Student: The target is the surface composition regulator from Shigella dysenteriae serotype 1, and the binder is a nanobody. Each chain is numbered sequentially.
Target sequence: MEHSLNSLNNFDFLARSFARMHAEGRPVDILAVTGNMDEEHRTWFCARYAWYCQQMMQTRELELEH
Starting nanobody: EVQLVESGGGLVQAGDSLRLSCTASGRTLSRSVVAWFRQAPGKEREFVSVIFMIPRLTDYADSVRGRFSISADSAKNTVYLQMNSLKPEDTAVYYCAVGRPGDVLNYRNYRDWDHWGQGTQVTVSS
The structures and binding effects here are computed, not measured, so experiments might disagree. The first variant carries L57K and L105G. In the parent, the binder's Leu57, in CDR2, packs against target Ile30, Cys46 and Tyr49, while Leu105, in CDR3, only grazes Thr43 and Ala47. Is this variant predicted to attach to the target better than before?

Tutor: No, it is predicted to attach far less well, so the parent stays. The model finds no reliable placement for it, so no new contacts can be read. A likely reason is that Lys57 brings a charge to a mostly greasy patch, though L105G changes at the same time.

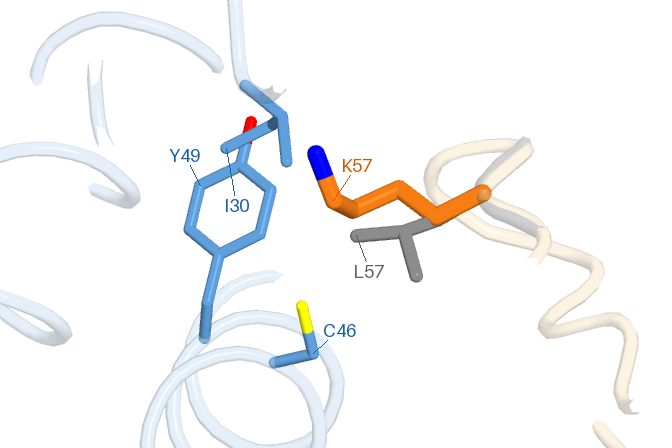
L57K laid onto the parent's pose, with the old side chain gray, the new one orange, and target Ile30, Cys46 and Tyr49 blue. These views use one predicted model apiece and draw its polar contacts as dashes; the text follows the consensus of the predictions, so the two can differ.

Student: Next come R31G, G102S and Y107R. The binder's Arg31, in CDR1, forms a salt bridge with target Glu61, packs on Met57 and hydrogen-bonds through its backbone to Gln54. In CDR3, Gly102 lightly meets Trp51 and Tyr107 packs on Thr43. What is the predicted consequence for target engagement?

Tutor: Probably much weaker engagement, and the parent is kept. Again the model gives no trustworthy pose. Glycine at 31 has no side chain to pair with Glu61, which may be part of the cause, but the three substitutions can't be separated.

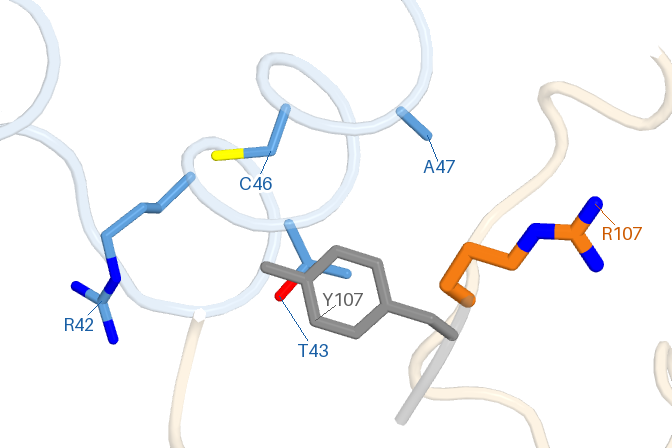
Y107R, with target Arg42, Thr43, Cys46 and Ala47.

Student: Now three CDR3 substitutions: G99T, R100S and L105R. Neither Gly99 nor Arg100 has a steady target contact, and Leu105 has only its slight touch on Thr43 and Ala47. Could these weaken the predicted interaction?

Tutor: Unlikely; binding is predicted to stay about the same, and the parent is retained. Thr99 and Ser100 still make no steady contact, and Arg105 only skims Trp44 and Ala47. The likely reason is that these side chains carry little of the interface. The contacts don't tell the whole story, though: Arg31 loses its backbone bond to Gln54 and its packing on Met57, and Pro101 loses Ala50, without a clear predicted cost.

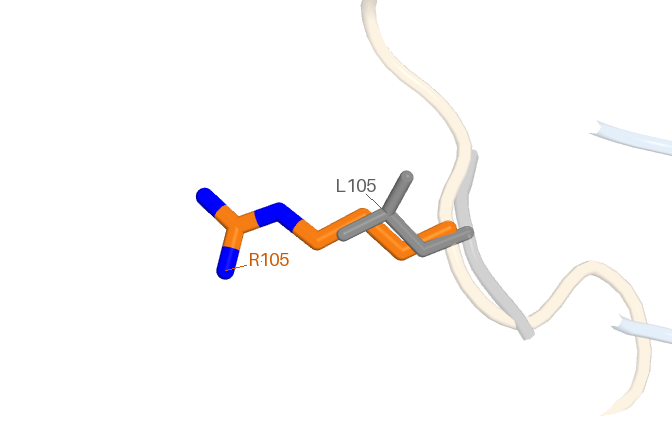
L105R, with no target residue close enough to be drawn.

Student: What about P101L, L105I and Y107D, all in CDR3? Pro101 packs on target Ala50, Trp51 and Gln54, Leu105 makes slight contact, and Tyr107 packs on Thr43. Is this variant predicted to lose affinity for the target?

Tutor: Yes, some affinity is predicted to be lost, so the parent stands. Leu101 keeps its neighbors and adds Ala47, and Ile105 now packs on Arg48. Asp107, however, only brushes Trp44. The whole pose shifts, and Arg31 loses its contacts with Gln54 and Met57. One plausible reason is that Asp107 lacks the broad ring of tyrosine.

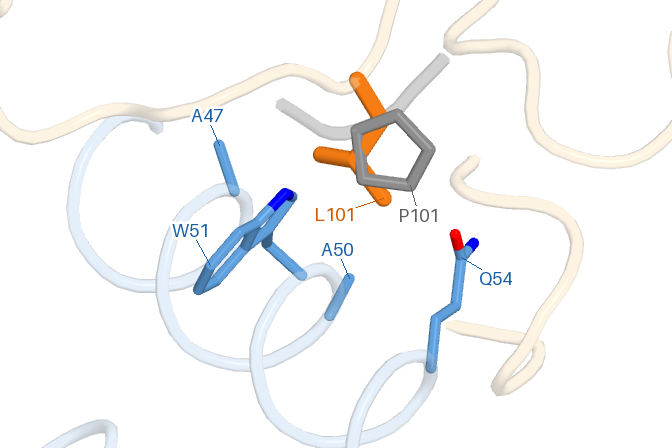
P101L, with target Ala47, Ala50, Trp51 and Gln54.

Student: The next variant has F52V, P55N and R108L. In CDR2, Phe52 packs on target Ala47 and Ala50, and Pro55 on His22, Tyr49, Ala50 and Cys53. In CDR3, Arg108 forms a salt bridge with Glu39 and also packs on and hydrogen-bonds to Thr43. Does the model expect this to enhance binding?

Tutor: No, it predicts a large reduction, and the parent is unchanged. There is no dependable pose to inspect. Valine is smaller than phenylalanine and would probably cover less of the alanine surface, but the blame can't be divided among the three.

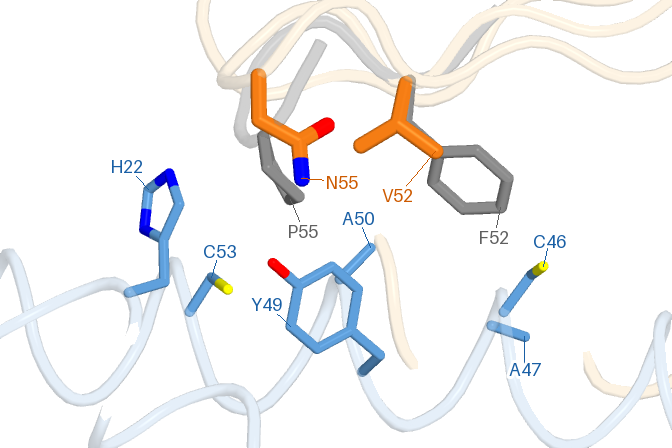
P55N and F52V laid onto the parent's pose, with target His22, Cys46, Ala47, Tyr49, Ala50 and Cys53.

Student: Consider I54Y with P101A. Ile54, in CDR2, packs on target Gln54 and Met57 and makes a backbone hydrogen bond to Gln54. Pro101 packs on Ala50, Trp51 and Gln54. Is the binder predicted to attach better after these substitutions?

Tutor: Yes, it is predicted to attach better, and this variant becomes the parent. Tyr54 keeps the old contacts, adds packing on Cys53 and gains a hydrogen bond to His22. Ala101 still packs on Ala50 and Trp51 but drops Gln54. The larger, aromatic Tyr54 probably helps by covering more surface, though the pair was only tried together.

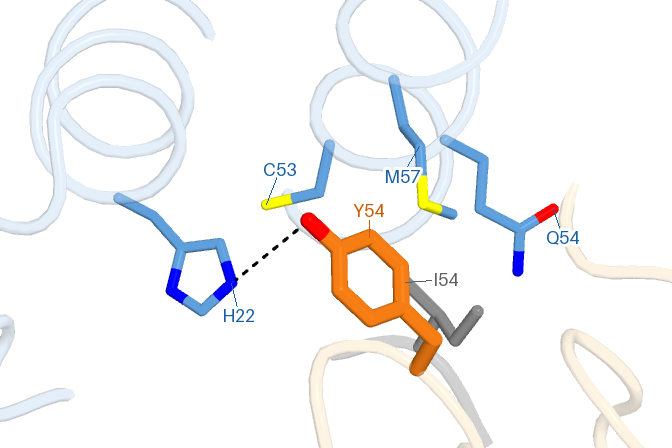
I54Y, with target His22, Cys53, Gln54 and Met57.

Student: With that parent, take F52W, L57S and D59T, all in CDR2. Phe52 packs on target Ala47 and Ala50, Leu57 on Ile30, Cys46 and Tyr49, and Asp59 forms a salt bridge with Arg42. What engagement is predicted?

Tutor: Probably much weaker engagement, so the parent remains. The model offers no pose it can stand behind. Thr59 cannot replace the negative charge facing Arg42, and that may contribute, but two other contact positions change too.

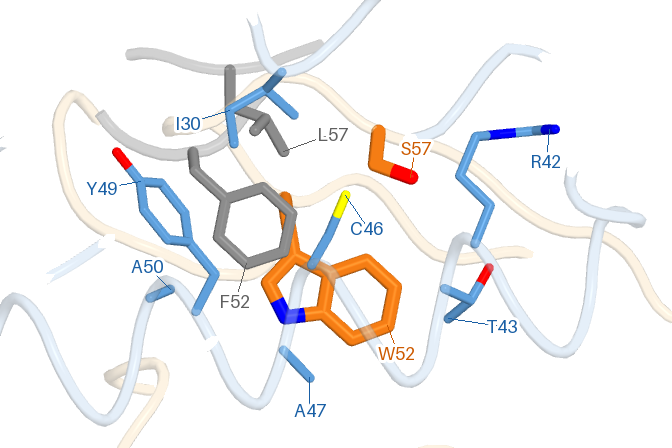
F52W and L57S, with target Ile30, Arg42, Thr43, Cys46, Ala47, Tyr49 and Ala50.

Student: Then A101V, L105V and W113F. Ala101 packs on target Ala50 and Trp51, Leu105 has slight contact with Thr43 and Ala47, and Trp113, near the end of the chain, has no steady target contact. Could this weaken the predicted interaction?

Tutor: Unlikely; the model expects it to strengthen, and the variant is the new parent. Val101 holds Ala50 and Trp51 and regains Gln54. Val105 barely reaches Ala47, and Phe113 still touches nothing steadily. The extra bulk of Val101 over alanine is a reasonable explanation, although no variant isolates it.

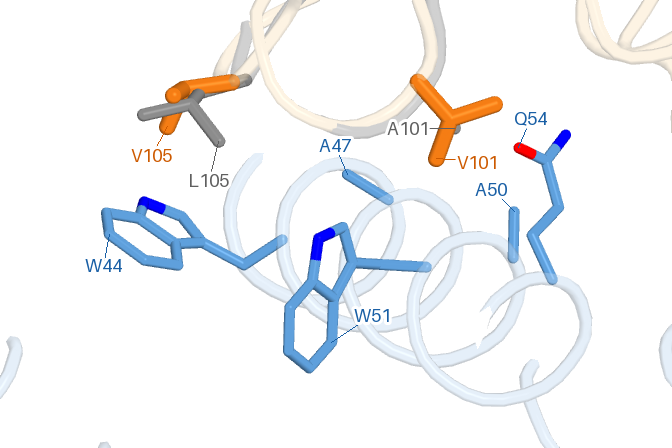
A101V and L105V, with target Trp44, Ala47, Ala50, Trp51 and Gln54.

Student: Now Y54V, V101I and R108H. Tyr54 packs on target Cys53, Gln54 and Met57 and hydrogen-bonds to His22 and, through its backbone, to Gln54. Val101 packs on Ala50, Trp51 and Gln54. Arg108 has its salt bridge with Glu39 and a hydrogen bond to Thr43. Is affinity predicted to be lost?

Tutor: Yes, a large loss of affinity is predicted, and the parent holds. Val54 keeps the backbone bond but packs only on Met57. Ile101 retains all three neighbors. His108 still packs on and hydrogen-bonds to Glu39, without the salt bridge or the Thr43 bond. The smaller, non-aromatic Val54 probably leaves surface uncovered, but R108H may matter as well.

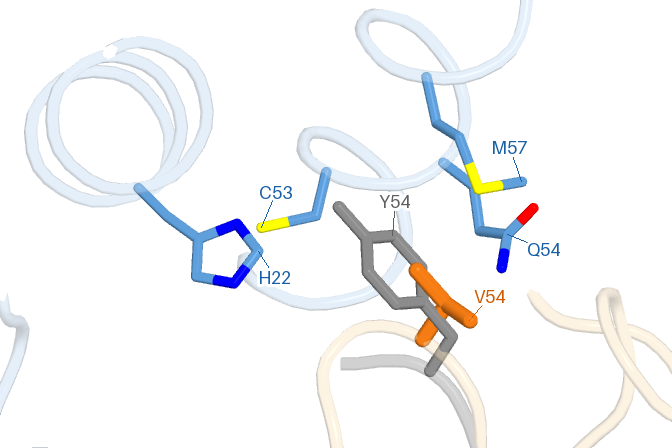
Y54V, with target His22, Cys53, Gln54 and Met57.

Student: Next, P55T and V105D. Pro55 packs on target Tyr49, Ala50 and Cys53, and Val105 just meets Ala47. Is this variant predicted to enhance binding?

Tutor: No, binding is predicted to drop sharply, so the parent stays in place. Thr55 keeps the same three neighbors, and Asp105 makes only slight contact with Thr43 and Ala47. Tyr54 loses its hydrogen bonds to His22 and Gln54. A negative charge beside greasy Ala47 may be unfavorable, but the contacts don't fully explain so large a fall.

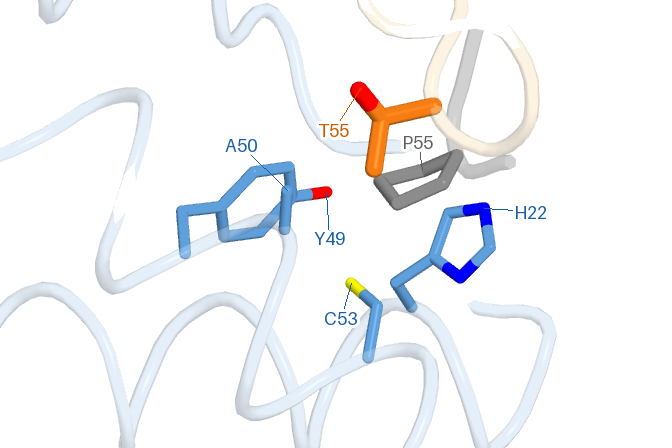
P55T, with target His22, Tyr49, Ala50 and Cys53.

Student: How about L57F, G102Y and R108A? Leu57 packs on target Ile30, Cys46 and Tyr49, Gly102 slightly touches Trp51, and Arg108 pairs with Glu39 and hydrogen-bonds to Thr43. Is the binder predicted to attach better?

Tutor: Yes, better attachment is predicted, and this variant becomes the parent. Phe57 keeps its neighbors and adds Ala50. Tyr102 packs on Trp51 and Gln54, and its side chain hydrogen-bonds to Gln58 and to the backbone of Gln54. Ala108 packs on Thr43 but gives up the salt bridge. The two added aromatic rings probably outweigh that loss, though their shares are unknown.

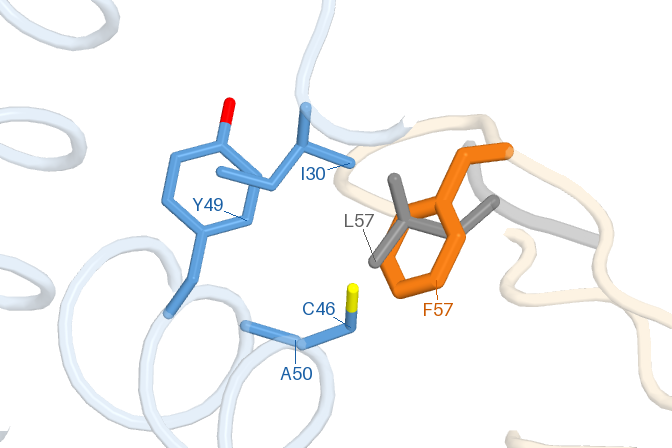
L57F, with target Ile30, Cys46, Tyr49 and Ala50.

Student: From this parent, try R31L, V101L and Y107N. Arg31 has its salt bridge with target Glu61, packing on Met57 and backbone bond to Gln54. Val101 packs on Ala50, Trp51 and Gln54, and Tyr107 now packs on Thr43, Cys46 and Ala47. What is the predicted effect on engagement?

Tutor: Probably much weaker engagement, so the parent is kept. Leu31 retains the backbone bond and packs on Gln54, but loses Met57 and the salt bridge. Leu101 keeps Ala50 and Trp51, while Asn107 only grazes Trp44. The pose also shifts. Losing the positive charge opposite Glu61 is one likely factor, and losing the ring at 107 may be another.

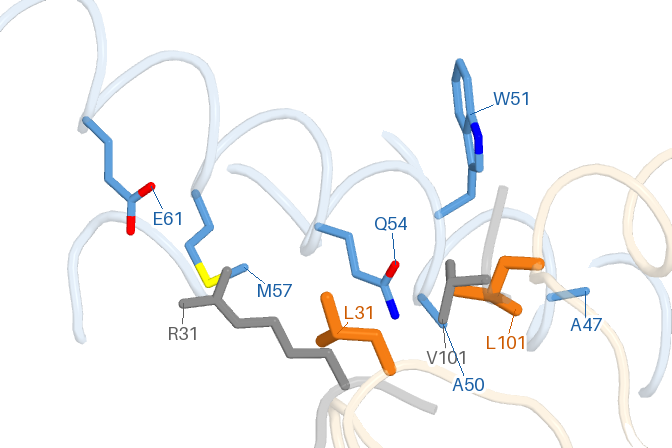
V101L and R31L, with target Ala47, Ala50, Trp51, Gln54, Met57 and Glu61.

Student: Now T58I, R100D and N106S. Thr58, in CDR2, lightly touches target Leu31, and Arg100 has no steady contact. Asn106, in CDR3, hydrogen-bonds to Thr43 and packs on Thr43 and Trp44. Could this weaken the predicted interaction?

Tutor: Unlikely; it is predicted to stay similar, and the parent is unchanged. Ile58 has the same light touch, Asp100 still meets nothing steadily, and Ser106 keeps the Thr43 hydrogen bond and packs on Trp44. Serine is also small and polar, which probably lets it stand in for asparagine.

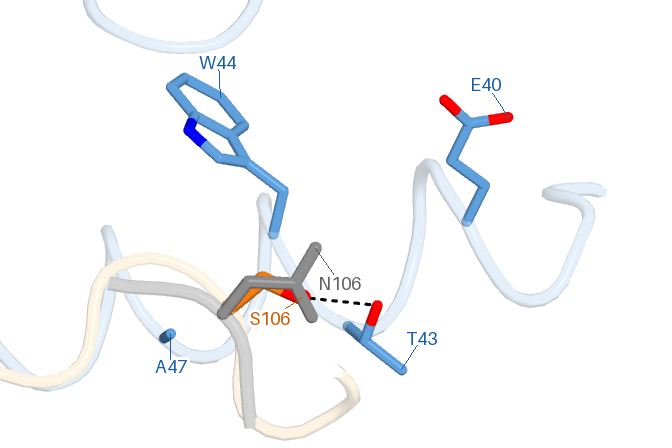
N106S, with target Glu40, Thr43, Trp44 and Ala47.

Student: Then F57H with A108G. Phe57 packs on target Ile30, Cys46, Tyr49 and Ala50, and Ala108 packs on Thr43. Is this variant predicted to lose affinity?

Tutor: Yes, a large loss is predicted, and the parent stays. The model reaches no reliable pose. Histidine keeps a ring but is more polar than phenylalanine, so it probably suits this mostly greasy patch less well. A108G could also contribute.

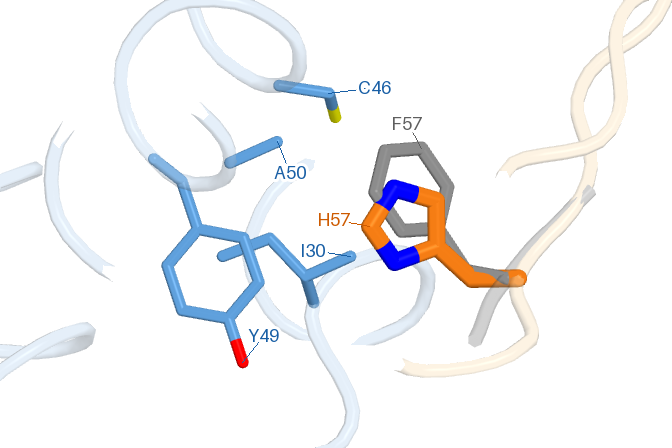
F57H laid onto the parent's pose, with target Ile30, Cys46, Tyr49 and Ala50.

Student: What of F52L and V101G? Phe52 packs on target Ala47 and Ala50, and Val101 on Ala50, Trp51 and Gln54. Does the model expect enhanced binding?

Tutor: No, it expects much poorer binding, so the parent stands. Leu52 has only slight contact with Ala50 and Gln54, and Gly101 only slight contact with Trp51 and Gln54. Tyr102 also loses its bond to the backbone of Gln54. Both new residues are smaller, which probably thins the packing.

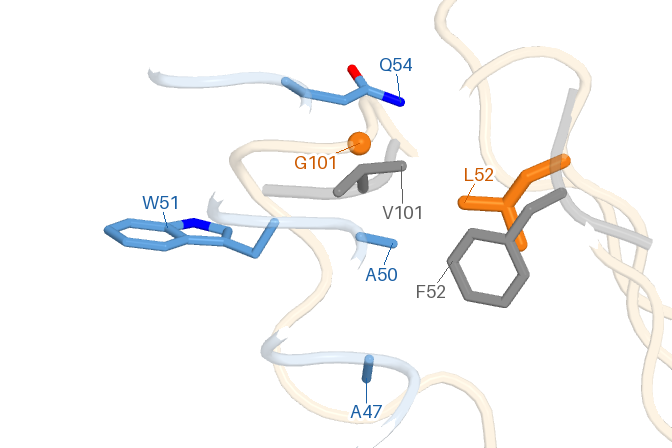
V101G and F52L, with target Ala47, Ala50, Trp51 and Gln54.

Student: Next, Y102G and A108L. Tyr102 packs on target Trp51 and Gln54 and hydrogen-bonds to Gln58 and the backbone of Gln54. Ala108 packs on Thr43. Is better attachment predicted?

Tutor: No, attachment is predicted to be worse, and the parent remains. Gly102 barely meets Trp51, with both side-chain hydrogen bonds gone, while Leu108 packs on Glu39 and Thr43. Losing the tyrosine side chain is the likelier cause, since Leu108 adds contact, but the pair isn't separated.

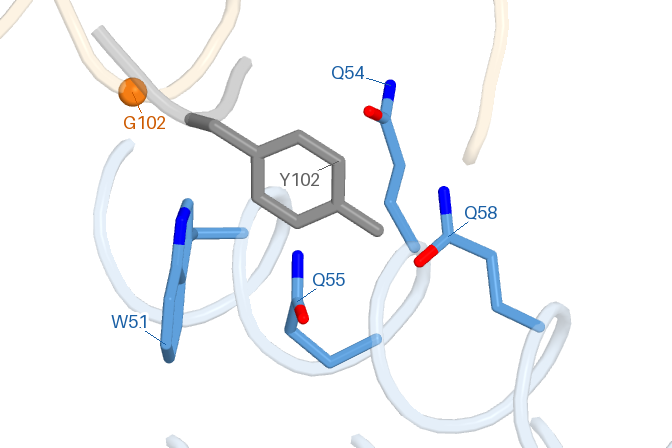
Y102G, with target Trp51, Gln54, Gln55 and Gln58.

Student: And F57L, V101P and Y102G together? Phe57 packs on target Ile30, Cys46, Tyr49 and Ala50, Val101 on Ala50, Trp51 and Gln54, and Tyr102 has the contacts just described. What engagement is predicted?

Tutor: Probably far weaker engagement, so the parent is retained. Leu57 keeps only Ile30 and Cys46, Pro101 keeps only Gln54, and Gly102 just touches Trp51. Tyr54 regains a hydrogen bond to His22, but that doesn't appear to compensate. Less side-chain surface at 57 and 102 is a plausible reason.

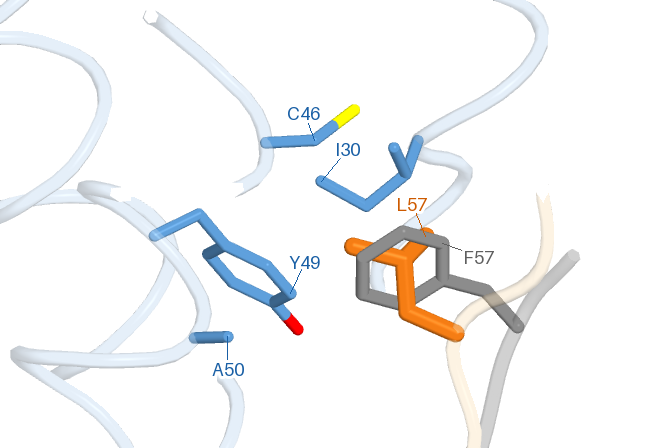
F57L, with target Ile30, Cys46, Tyr49 and Ala50.

Student: Now Y54I, F57L and G99V. Tyr54 packs on target His22, Cys53, Gln54 and Met57, with its backbone bond to Gln54. Phe57 has its four neighbors, and Gly99 has no steady contact. Could this weaken the predicted interaction?

Tutor: Yes, it likely weakens it greatly, and the parent stays. Ile54 keeps the backbone bond but packs only on Met57. Leu57 loses Ala50, and Val99 still has no steady contact. Arg31 also loses its Gln54 backbone bond and Met57 packing. Replacing two aromatic rings with smaller side chains probably costs coverage.

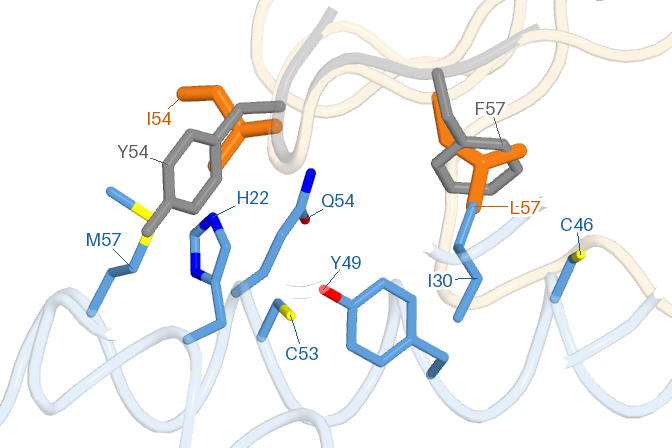
F57L and Y54I, with target His22, Ile30, Cys46, Tyr49, Cys53, Gln54 and Met57.

Student: Consider Y54I, V101P and A108P. Tyr54 and Val101 have the contacts already described, and Ala108 packs on target Thr43. Is affinity predicted to be lost?

Tutor: Yes, a large loss is predicted, and the parent is unchanged. Ile54 again packs only on Met57 while keeping its backbone bond. Pro101 holds only Gln54, and Pro108 still packs on Thr43. Phe52 loses Ala47, and Arg31 loses Gln54 and Met57. The smaller side chain at 54 probably contributes, but it isn't isolated.

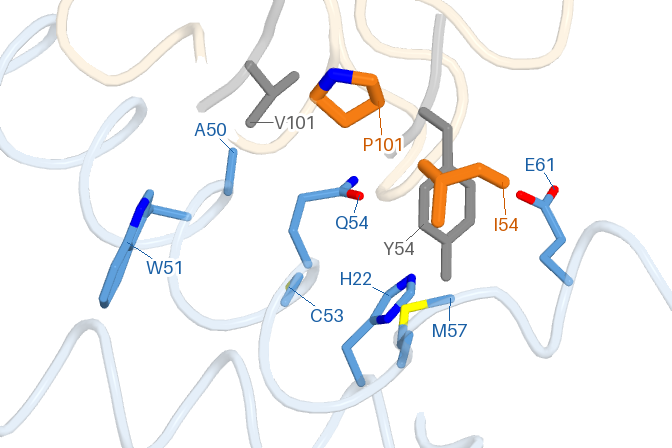
Y54I and V101P, with target His22, Ala50, Trp51, Cys53, Gln54, Met57 and Glu61.

Student: Which design finishes best?

Tutor: The parent created by L57F, G102Y and R108A, which also carries I54Y, L105V, W113F and valine at 101. It is predicted to bind far better than the start.
Final nanobody: EVQLVESGGGLVQAGDSLRLSCTASGRTLSRSVVAWFRQAPGKEREFVSVIFMYPRFTDYADSVRGRFSISADSAKNTVYLQMNSLKPEDTAVYYCAVGRVYDVVNYANYRDFDHWGQGTQVTVSS

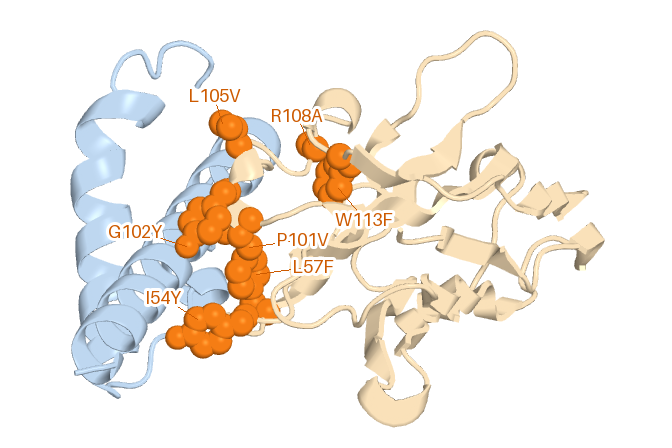
The whole final complex, with the target pale blue, the binder pale orange, and side chains that differ from the start as orange spheres.

Student: So what does this target want from a binder?

Tutor: The predictions favor broad, mostly greasy and aromatic coverage of its helices, with a few well-placed charges. In CDR2, they favor Phe52 over valine, leucine or tryptophan, Tyr54 over isoleucine or valine, and Pro55 over asparagine or threonine. At 57 they favor phenylalanine; lysine, serine and histidine all appear in much weaker variants. In CDR3, they favor a mid-sized greasy residue such as valine at 101, where glycine and a return to proline both accompany large losses. Tyrosine is favored at 102, where it adds packing and hydrogen bonds, and at 107, where arginine, aspartate and asparagine all accompany losses.

For charge, the predictions favor keeping Arg31 opposite target Glu61 and Asp59 opposite Arg42. The salt bridge from Arg108 to Glu39 seems dispensable, since alanine there is part of the best design. Positions 58, 100 and 106 look tolerant in the changes tried. Position 105 touches little, yet aspartate there accompanies a large loss. Most of these lessons come from substitutions made together, so each is a lead to test singly, not a settled rule.